# Side-chain substitutions at the interface of a minibinder and a RelE/ParE family toxin

The target was a type II toxin-antitoxin system RelE/ParE family toxin from Asticcacaulis, and the sequence used may represent a single domain of it. The site comprised a helical surface together with neighbouring strands and loops, and the binder was a helical protein of 80 residues. All structures and changes in binding described here were predicted by a computational model, not observed in experiments.

Target sequence: MKKLVFSNAALSDMDGIWDYSAETWSSKQADIYVNTLRSACRNLLSRRRIGQSANEIKPGHFRLFVVSHTIFYRFDVENNLIIERILHQSMDVSSRL

Starting binder sequence: RKKKYDEKEDREQFAFFVKQALQQIDELEKLNGSADELRKKLQKVIDALKNDGNADIEELMEAFQEIDEELQDLLEKAKQ

Predicted starting complex, target first:
């Protein structure tokens, strides 16, 4: 069975997104936003959504734009979906992948 | 914790939350809650976001936060 796996860096990214969203808006809005990101990841696993190549940034990687963030991911040799980073669209991606 | 970019003016995230609030107002009305005042207030925020590149985003965010707080309270009561 194919799995959805978050790297330690991606987990830290989601924690930071939650913290920012809760500080700026509310804890309820932060929950909604982070759940939207998690749902997008599940849709990548099920193939209901398909991102774009990010080979120019890191070979073998892909990206999906979701609201203000970009999900960077890859598939391993067993076709598990590995979420590597979730970064705000204004961030310098090359230094963070 | 992470303020490595100018997130105070994240119009894309703000627009996302405004759209979610519209859907929640629709949910409230289906639960027989009254939402006319909240819809009017939220529509003013939507109109400002669409029509005005000069809009003070922080003032709109404060207005939205008040709307959202009331909306969440009404939704919770309607689901009891």
């Amino acid at each position: 069975m194919k799995k959805l796996v978050f790297s330690n860096a991606a987990l830290s990214d989601m924690d930071g997104i939650w913290d920012y969203s809760a500080e700026t808006w509310s804890s309820k809005q932060a929950d909604i936003y982070v759940n939207t990101l998690r749902s997008a990841c599940r849709n990548l696993l099920s193939r209901r959504r398909i991102g774009q190549s990010a080979n120019e940034i890191k070979p073998g990687h892909f990206r999906l734009f979701v609201v203000s963030h970009t999900i960077f991911y890859r598939f391993d040799v067993e076709n598990n979906l590995i979420i590597e980073r979730i970064l705000h669209q204004s961030m310098d991606v090359s230094s963070r992948l | 914790r992470k303020k490595k970019y100018d997130e105070k003016e994240d119009r894309e995230q703000f627009a996302f939350f405004v759209k979610q609030a519209l859907q929640q107002i629709d949910e409230l009305e289906k639960l027989n809650g009254s939402a006319d005042e909240l819809r009017k207030k939220l529509q003013k925020v939507i109109d400002a976001l669409k029509n005005d590149g000069n809009a003070d985003i922080e003032e709109l965010m404060e207005a939205f936060q008040e709307i959202d707080e009331e909306l969440q309270d009404l939704l919770e009561k309607a689901k009891q």

Each variant was compared with the parent sequence, meaning the best design at that point, and all substitutions were in the binder.

## The first helix and the loop before it

F16H/Q24Y was evaluated for its effect on binding, and the prediction was unfavorable. Binder Phe16 had rested against target Ile32, Tyr33, Thr36 and Val67, whereas binder Gln24 had no lasting contact. Histidine may have been too polar for this largely hydrophobic patch, but the variant could not be placed reliably and neither substitution was tested alone.

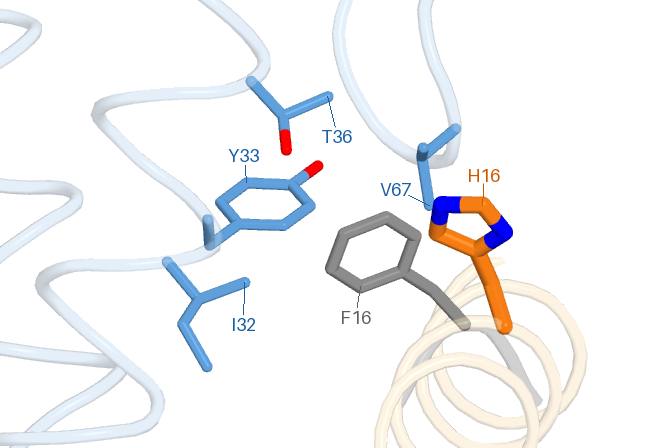
F16H laid onto the earlier pose beside target Ile32, Tyr33, Thr36 and Val67, with the old side chain gray, the new one orange and target residues blue. Throughout, dashed lines are the polar contacts of just the one model drawn; the discussion ignores those that don't recur across predictions.

R1S/E12A/Q13M registered a large rise in predicted affinity and became the parent sequence. In the first helix, Gln13 had hydrogen-bonded to target Ser21, Trp25 and Ser68, while Met13 retained only the packing against Tyr33. Binder Ala12 merely grazed target Val67, on which Glu12 had rested, and position 1 stayed clear of the target. Less polar side chains may have been easier to bury here, although no single substitution could be credited.

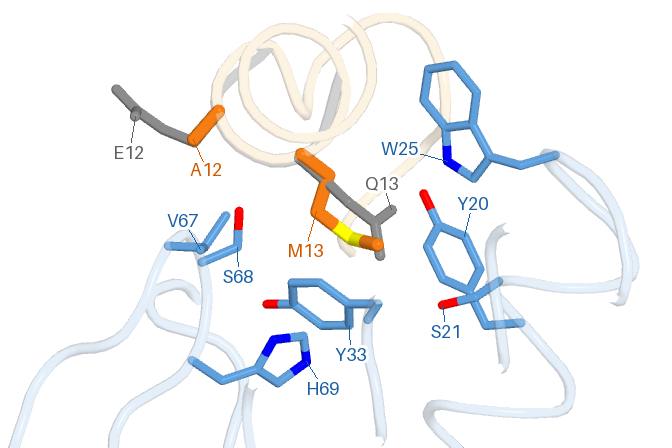
Q13M and E12A near target Ser21, Trp25, Tyr33, Val67 and Ser68.

For Y5N/F14Y, the model expected binding to fall sharply, and it found no dependable pose. Binder Tyr5, in the N-terminal loop, had lain against target Tyr20 and His88, and binder Phe14 against target Trp25. Either the loss of the first ring or the hydroxyl added to the second could have been responsible.

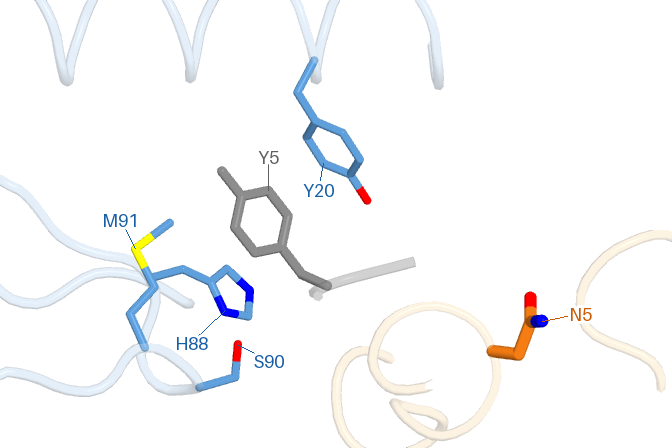
Y5N laid onto the earlier pose near target Tyr20, His88, Ser90 and Met91.

F16Y/F17K was assessed as strongly unfavorable for predicted binding. Binder Phe17 had packed against target Trp25, Gln29 and Tyr33, next to the patch covered by Phe16. A charge and a hydroxyl probably suited these surfaces poorly, though the new contacts could not be established.

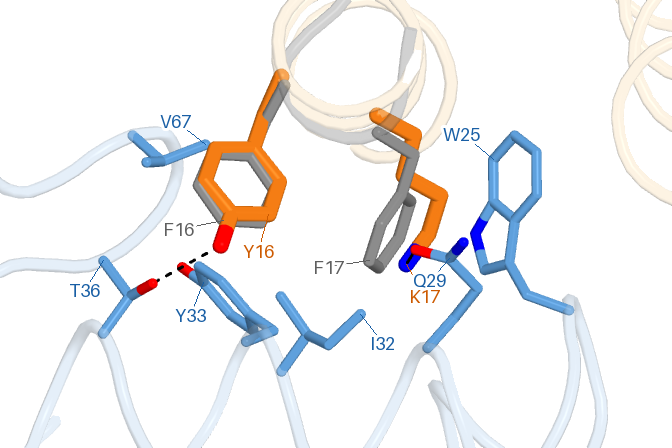
F16Y and F17K with target Trp25, Gln29, Ile32, Tyr33, Thr36 and Val67.

D10I was flagged for a large drop in predicted affinity. Asp10, in the first helix, had only brushed target Tyr20, and isoleucine brushed Tyr20 and Trp25. Such marginal contacts did not explain the result.

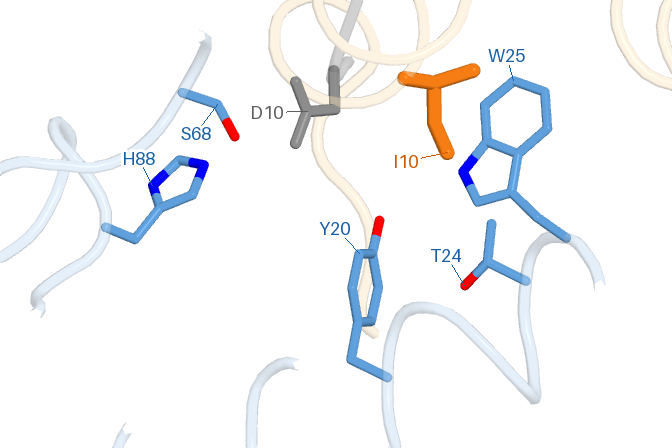
D10I near target Tyr20, Thr24, Trp25, Ser68 and His88.

With D10N/F14Y/D68E, binding was expected to weaken greatly, and the pose was uncertain. Binder Asp10 and Asp68 (in the third helix) had scarcely reached target Tyr20 and Gln29, respectively, while binder Phe14 had packed on Trp25. The recurrence of F14Y cast suspicion on its hydroxyl without isolating it.

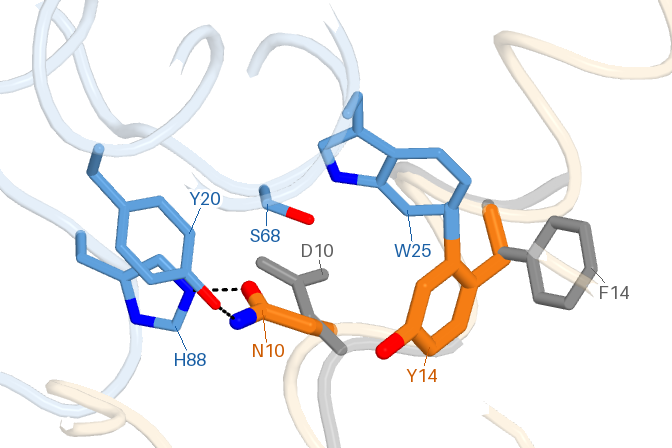
D10N and F14Y near target Tyr20, Trp25, Ser68 and His88.

The prediction for F16L/F17Y was strongly unfavorable, again without a reliable pose. Leucine preserved the hydrophobicity of the side chain facing target Ile32 and Tyr33 but not its flat shape, and tyrosine added polarity to the ring facing target Trp25. Either change could have disturbed the fit.

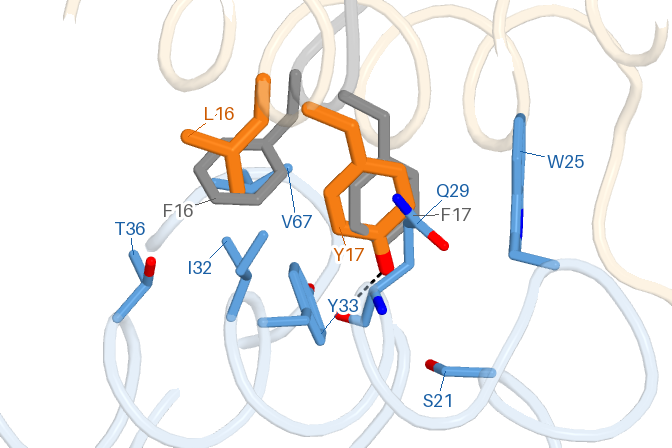
F16L and F17Y with target Trp25, Gln29, Ile32, Tyr33, Thr36 and Val67.

D6S/Q20V registered a rise in predicted affinity and was carried forward. Binder position 6, in the loop, made no persistent contact in either form. Binder Val20 packed on target Ile32 as Gln20 had, and binder Phe64 gained contact with target Trp25. Valine plausibly made a better nonpolar partner for isoleucine, but its effect was not separated from that of D6S.

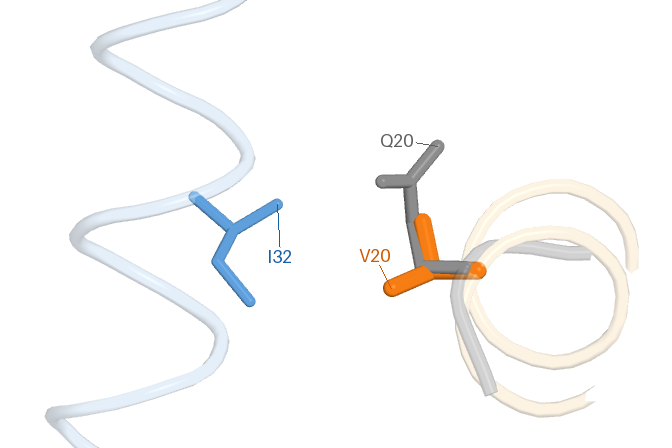
Q20V beside target Ile32.

For D10I, now made in this parent sequence, the model expected binding to rise, and the substitution was retained. Binder Asp10 had here hydrogen-bonded to target Tyr20, whereas Ile10 only skimmed Tyr20 and Trp25. Elsewhere, binder Tyr5 gained packing on target His69, and binder Glu9 gained packing on Ser68 and a hydrogen bond to His88. The benefit therefore appeared indirect and, given the earlier result, dependent on the surrounding sequence.

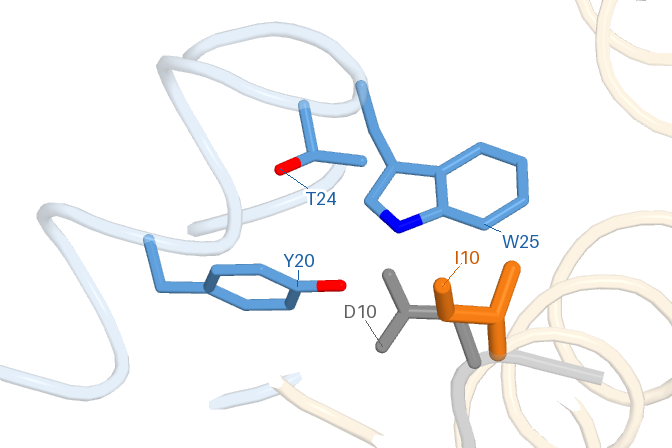
D10I near target Tyr20, Thr24 and Trp25.

## The N-terminal loop and the contacts around target Trp25

Y5F was evaluated next, and its predicted effect on binding was unfavorable. Binder Tyr5 had packed on target Tyr20, His69 and His88 and hydrogen-bonded to His69. Phenylalanine lost that bond and the His88 contact, while binder Glu9 lost contacts with Ser68 and Gln89, and binder Met13 with Tyr20. The hydroxyl seemed to help position both the loop and the adjoining helix.

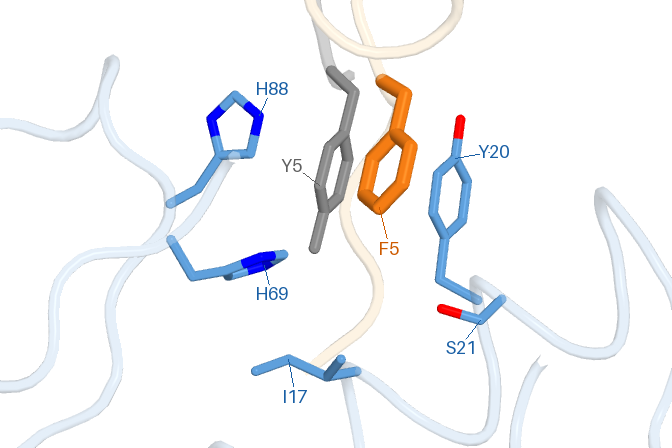
Y5F among target Ile17, Tyr20, Ser21, His69 and His88.

F16A/Q65N was marked by a steep decline in predicted affinity and gave no trustworthy pose. Alanine removed the ring covering the patch around target Ile32. Binder Gln65, in the third helix, had packed on target Trp25 and hydrogen-bonded to its backbone and to Gln29, partners that the shorter asparagine may not have reached.

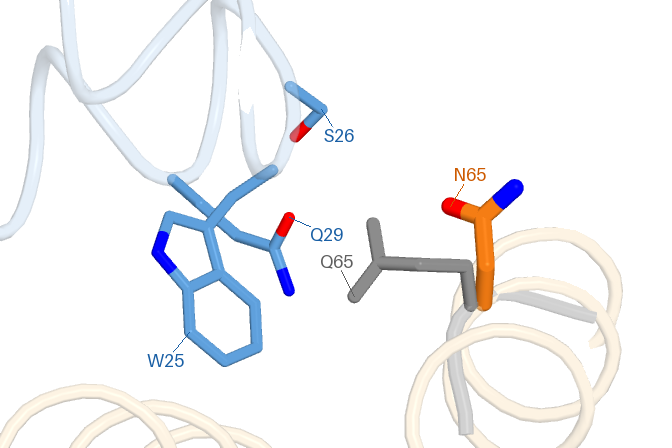
Q65N laid onto the earlier pose near target Trp25, Ser26 and Gln29.

For Y5N/M61T, the model expected a large fall in binding. Binder Thr61, in the third helix, still packed on target Trp25 as methionine had, but Asn5 kept none of the tyrosine's contacts. The pose shifted, and binder Glu9 lost its packing on target Ser68 and its bonds to the backbone of Gln89 and Ser90. Position 5 was the likelier cause, though it was not isolated.

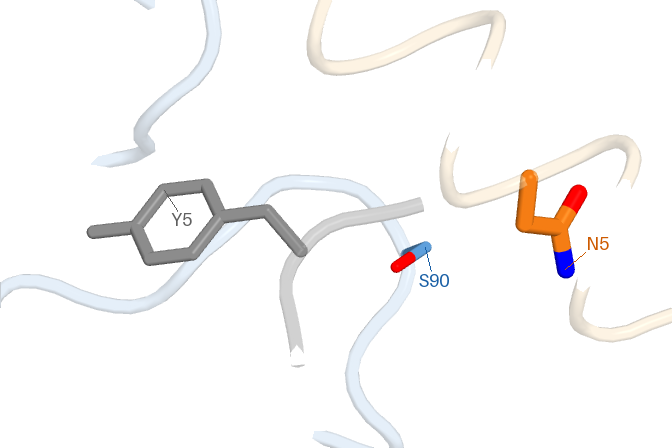
Y5N near target Ser90, with the old binder laid onto the new pose.

F17W was judged strongly unfavorable for predicted binding. Tryptophan kept the packing on target Trp25 and Gln29, reached Ser21 and hydrogen-bonded to the Gln29 backbone. However, it lost target Tyr33, and binder Met13 lost Trp25, suggesting that the larger ring disrupted a close fit.

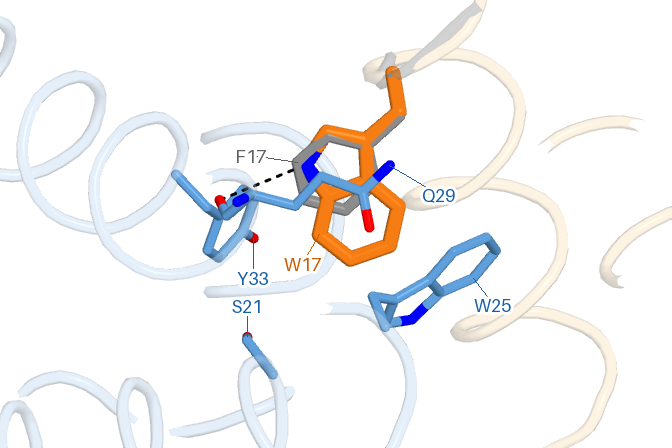
F17W among target Ser21, Trp25, Gln29 and Tyr33.

Predicted affinity dropped sharply with F16Q/Q65L/Q72M, and the binder could not be placed with confidence. Gln16 introduced an amide where a ring had faced target Ile32 and Tyr33, and Leu65 could not form the side-chain hydrogen bonds to target Trp25 and Gln29. Met72 replaced a third-helix glutamine that had rested on target Lys28. Their separate contributions remained unknown.

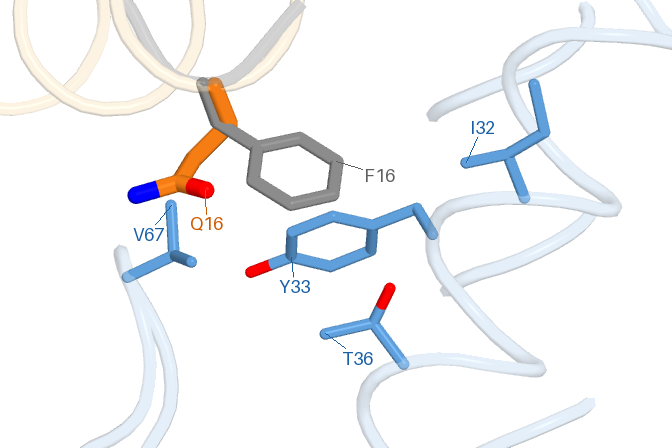
F16Q laid onto the earlier pose beside target Ile32, Tyr33, Thr36 and Val67.

With Y5M/M61Y, binding was expected to fall substantially. Binder Tyr61 maintained the contact with target Trp25, while Met5 packed on target Tyr20 and bonded to it through its own backbone but lost both histidines. The binder shifted, gaining contacts through Lys3, Ile10 and Met13, as its Glu9 lost those with target Gln89 and a bond to Ser68. The gains apparently did not compensate.

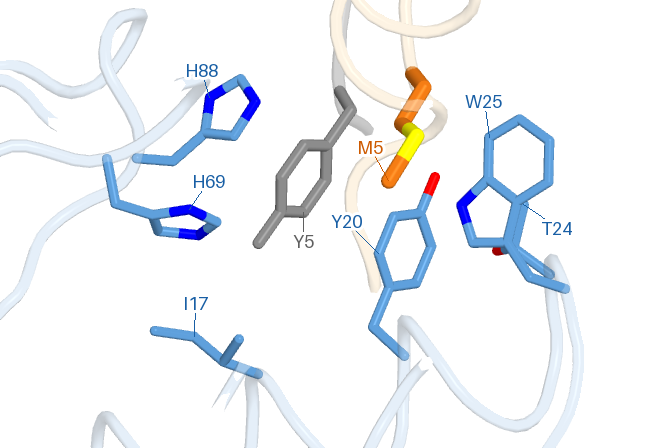
Y5M near target Tyr20, Trp25, His69 and His88.

## Packing and hydrogen bonds along the N-terminal segment

F17Y was evaluated alone, and the predicted effect was unfavorable. Tyrosine preserved the packing on target Trp25, Gln29 and Tyr33 and added a hydrogen bond to the Gln29 backbone. Yet binder Met13 lost Trp25, as it had with F17W, and binder Glu9 lost its backbone bond to Ser68. Even a small enlargement of this ring seemed to unsettle its neighbours.

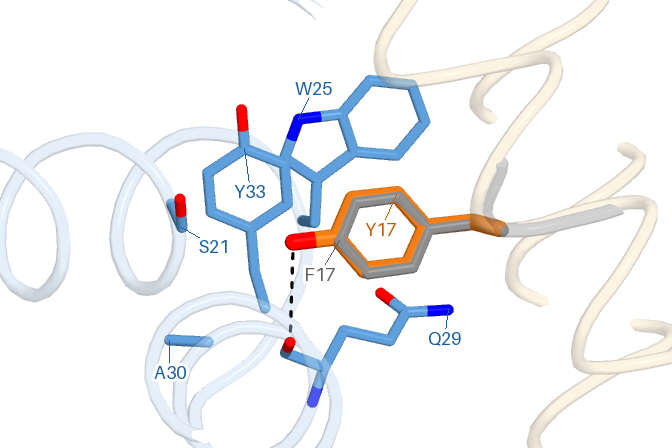
F17Y among target Ser21, Trp25, Gln29, Ala30 and Tyr33.

M13I was flagged for a large loss of predicted affinity. Binder Met13 had by now spanned target Tyr20, Trp25, Tyr33 and Ser68, and isoleucine no longer reached Tyr20. Binder Ala12 also lost target Val67, and binder Phe64 lost Trp25. Hydrophobicity alone thus appeared insufficient, with the long, flexible methionine fitting better than a β-branched residue.

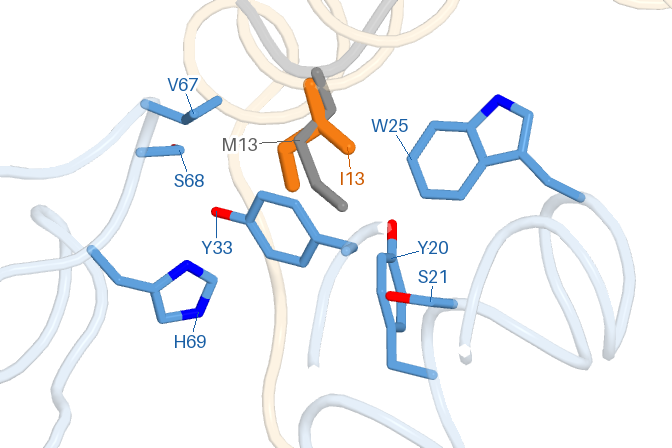
M13I near target Tyr20, Trp25, Tyr33, Val67 and Ser68.

For Y5W/E9L/V20A, the model expected binding to decline steeply. Binder Trp5 kept the tyrosine's packing partners but hydrogen-bonded to target His88 instead of His69. Leu9 still contacted Ser68 and His88 but lacked the glutamate's hydrogen bonds to His88, Gln89 and Ser90, and Ala20 hardly reached target Ile32. Binder Met61 and Gln65 gained target Thr24, while contacts with Val67, Tyr20 and Gln29 were lost elsewhere. The missing Glu9 bonds offered a plausible but unconfirmed explanation.

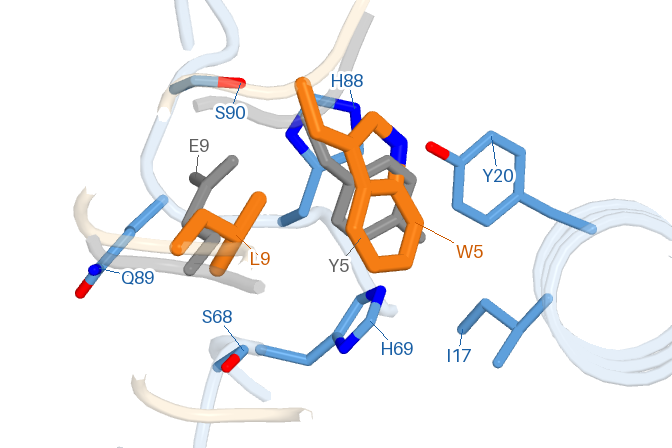
E9L and Y5W near target Tyr20, Ser68, His69, His88, Gln89 and Ser90.

Y5R received a strongly unfavorable binding prediction. Arginine packed on target Tyr20 and His88 but lost His69 entirely. Binder Glu9 lost hydrogen bonds to target Ser68 and Ser90, and binder Met13 lost Tyr20. A flexible, charged side chain apparently could not replace the phenolic ring.

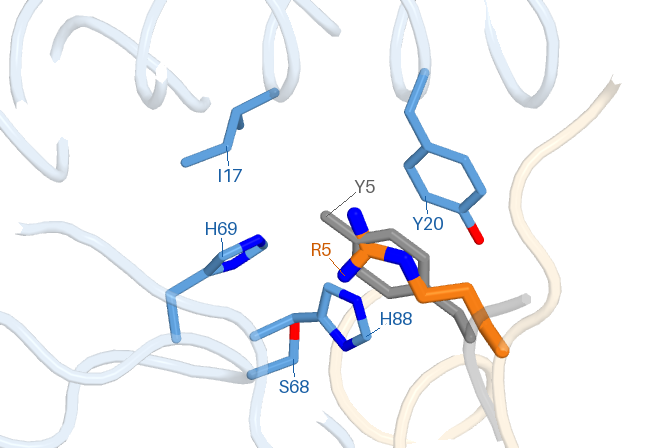
Y5R among target Ile17, Tyr20, Ser68, His69 and His88.

## The interface as a whole

The best design carried R1S/D6S/D10I/E12A/Q13M/Q20V. It was predicted to bind far better than the starting sequence, and its interface was modelled with confidence.

Final binder sequence: SKKKYSEKEIRAMFAFFVKVALQQIDELEKLNGSADELRKKLQKVIDALKNDGNADIEELMEAFQEIDEELQDLLEKAKQ

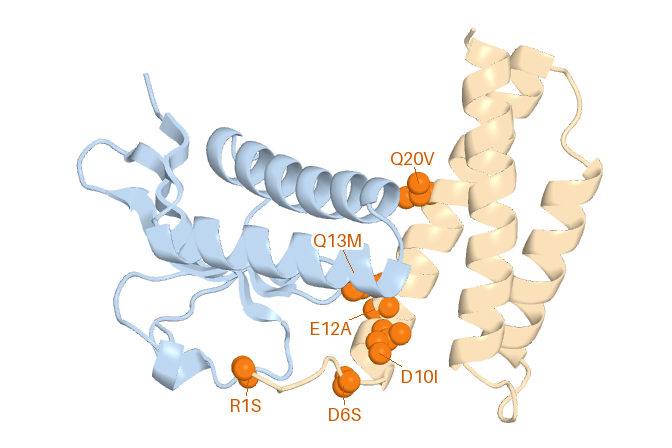
The final complex, with the target pale blue, the binder pale orange and side chains that differ from the start shown as orange spheres.

The predictions favored a nonpolar face on the binder's first helix, with methionine at position 13 spanning target Tyr20, Trp25 and Tyr33, and phenylalanine at 17 against Trp25, Gln29 and Tyr33. Phenylalanines at 14 and 16, alanine at 12 and valine at 20 completed this face, although the evidence for them came only from combined substitutions. The third helix added Met61, Phe64 and the hydrogen-bonding Gln65 around target Trp25, and Gln72 against Lys28, none of them tested alone.

Around target His69 and His88, the predictions favored an aromatic ring with a hydroxyl at binder position 5, supported by Glu9 bonding to target His88, Gln89 and Ser90. Isoleucine at position 10 was favored only after D6S/Q20V. The model disfavored every replacement tried for Tyr5, β-branching at 13, larger rings at 17 and every variant lacking Phe14 or Phe16. A new hydrogen bond brought no predicted benefit where it came at the expense of the surrounding packing.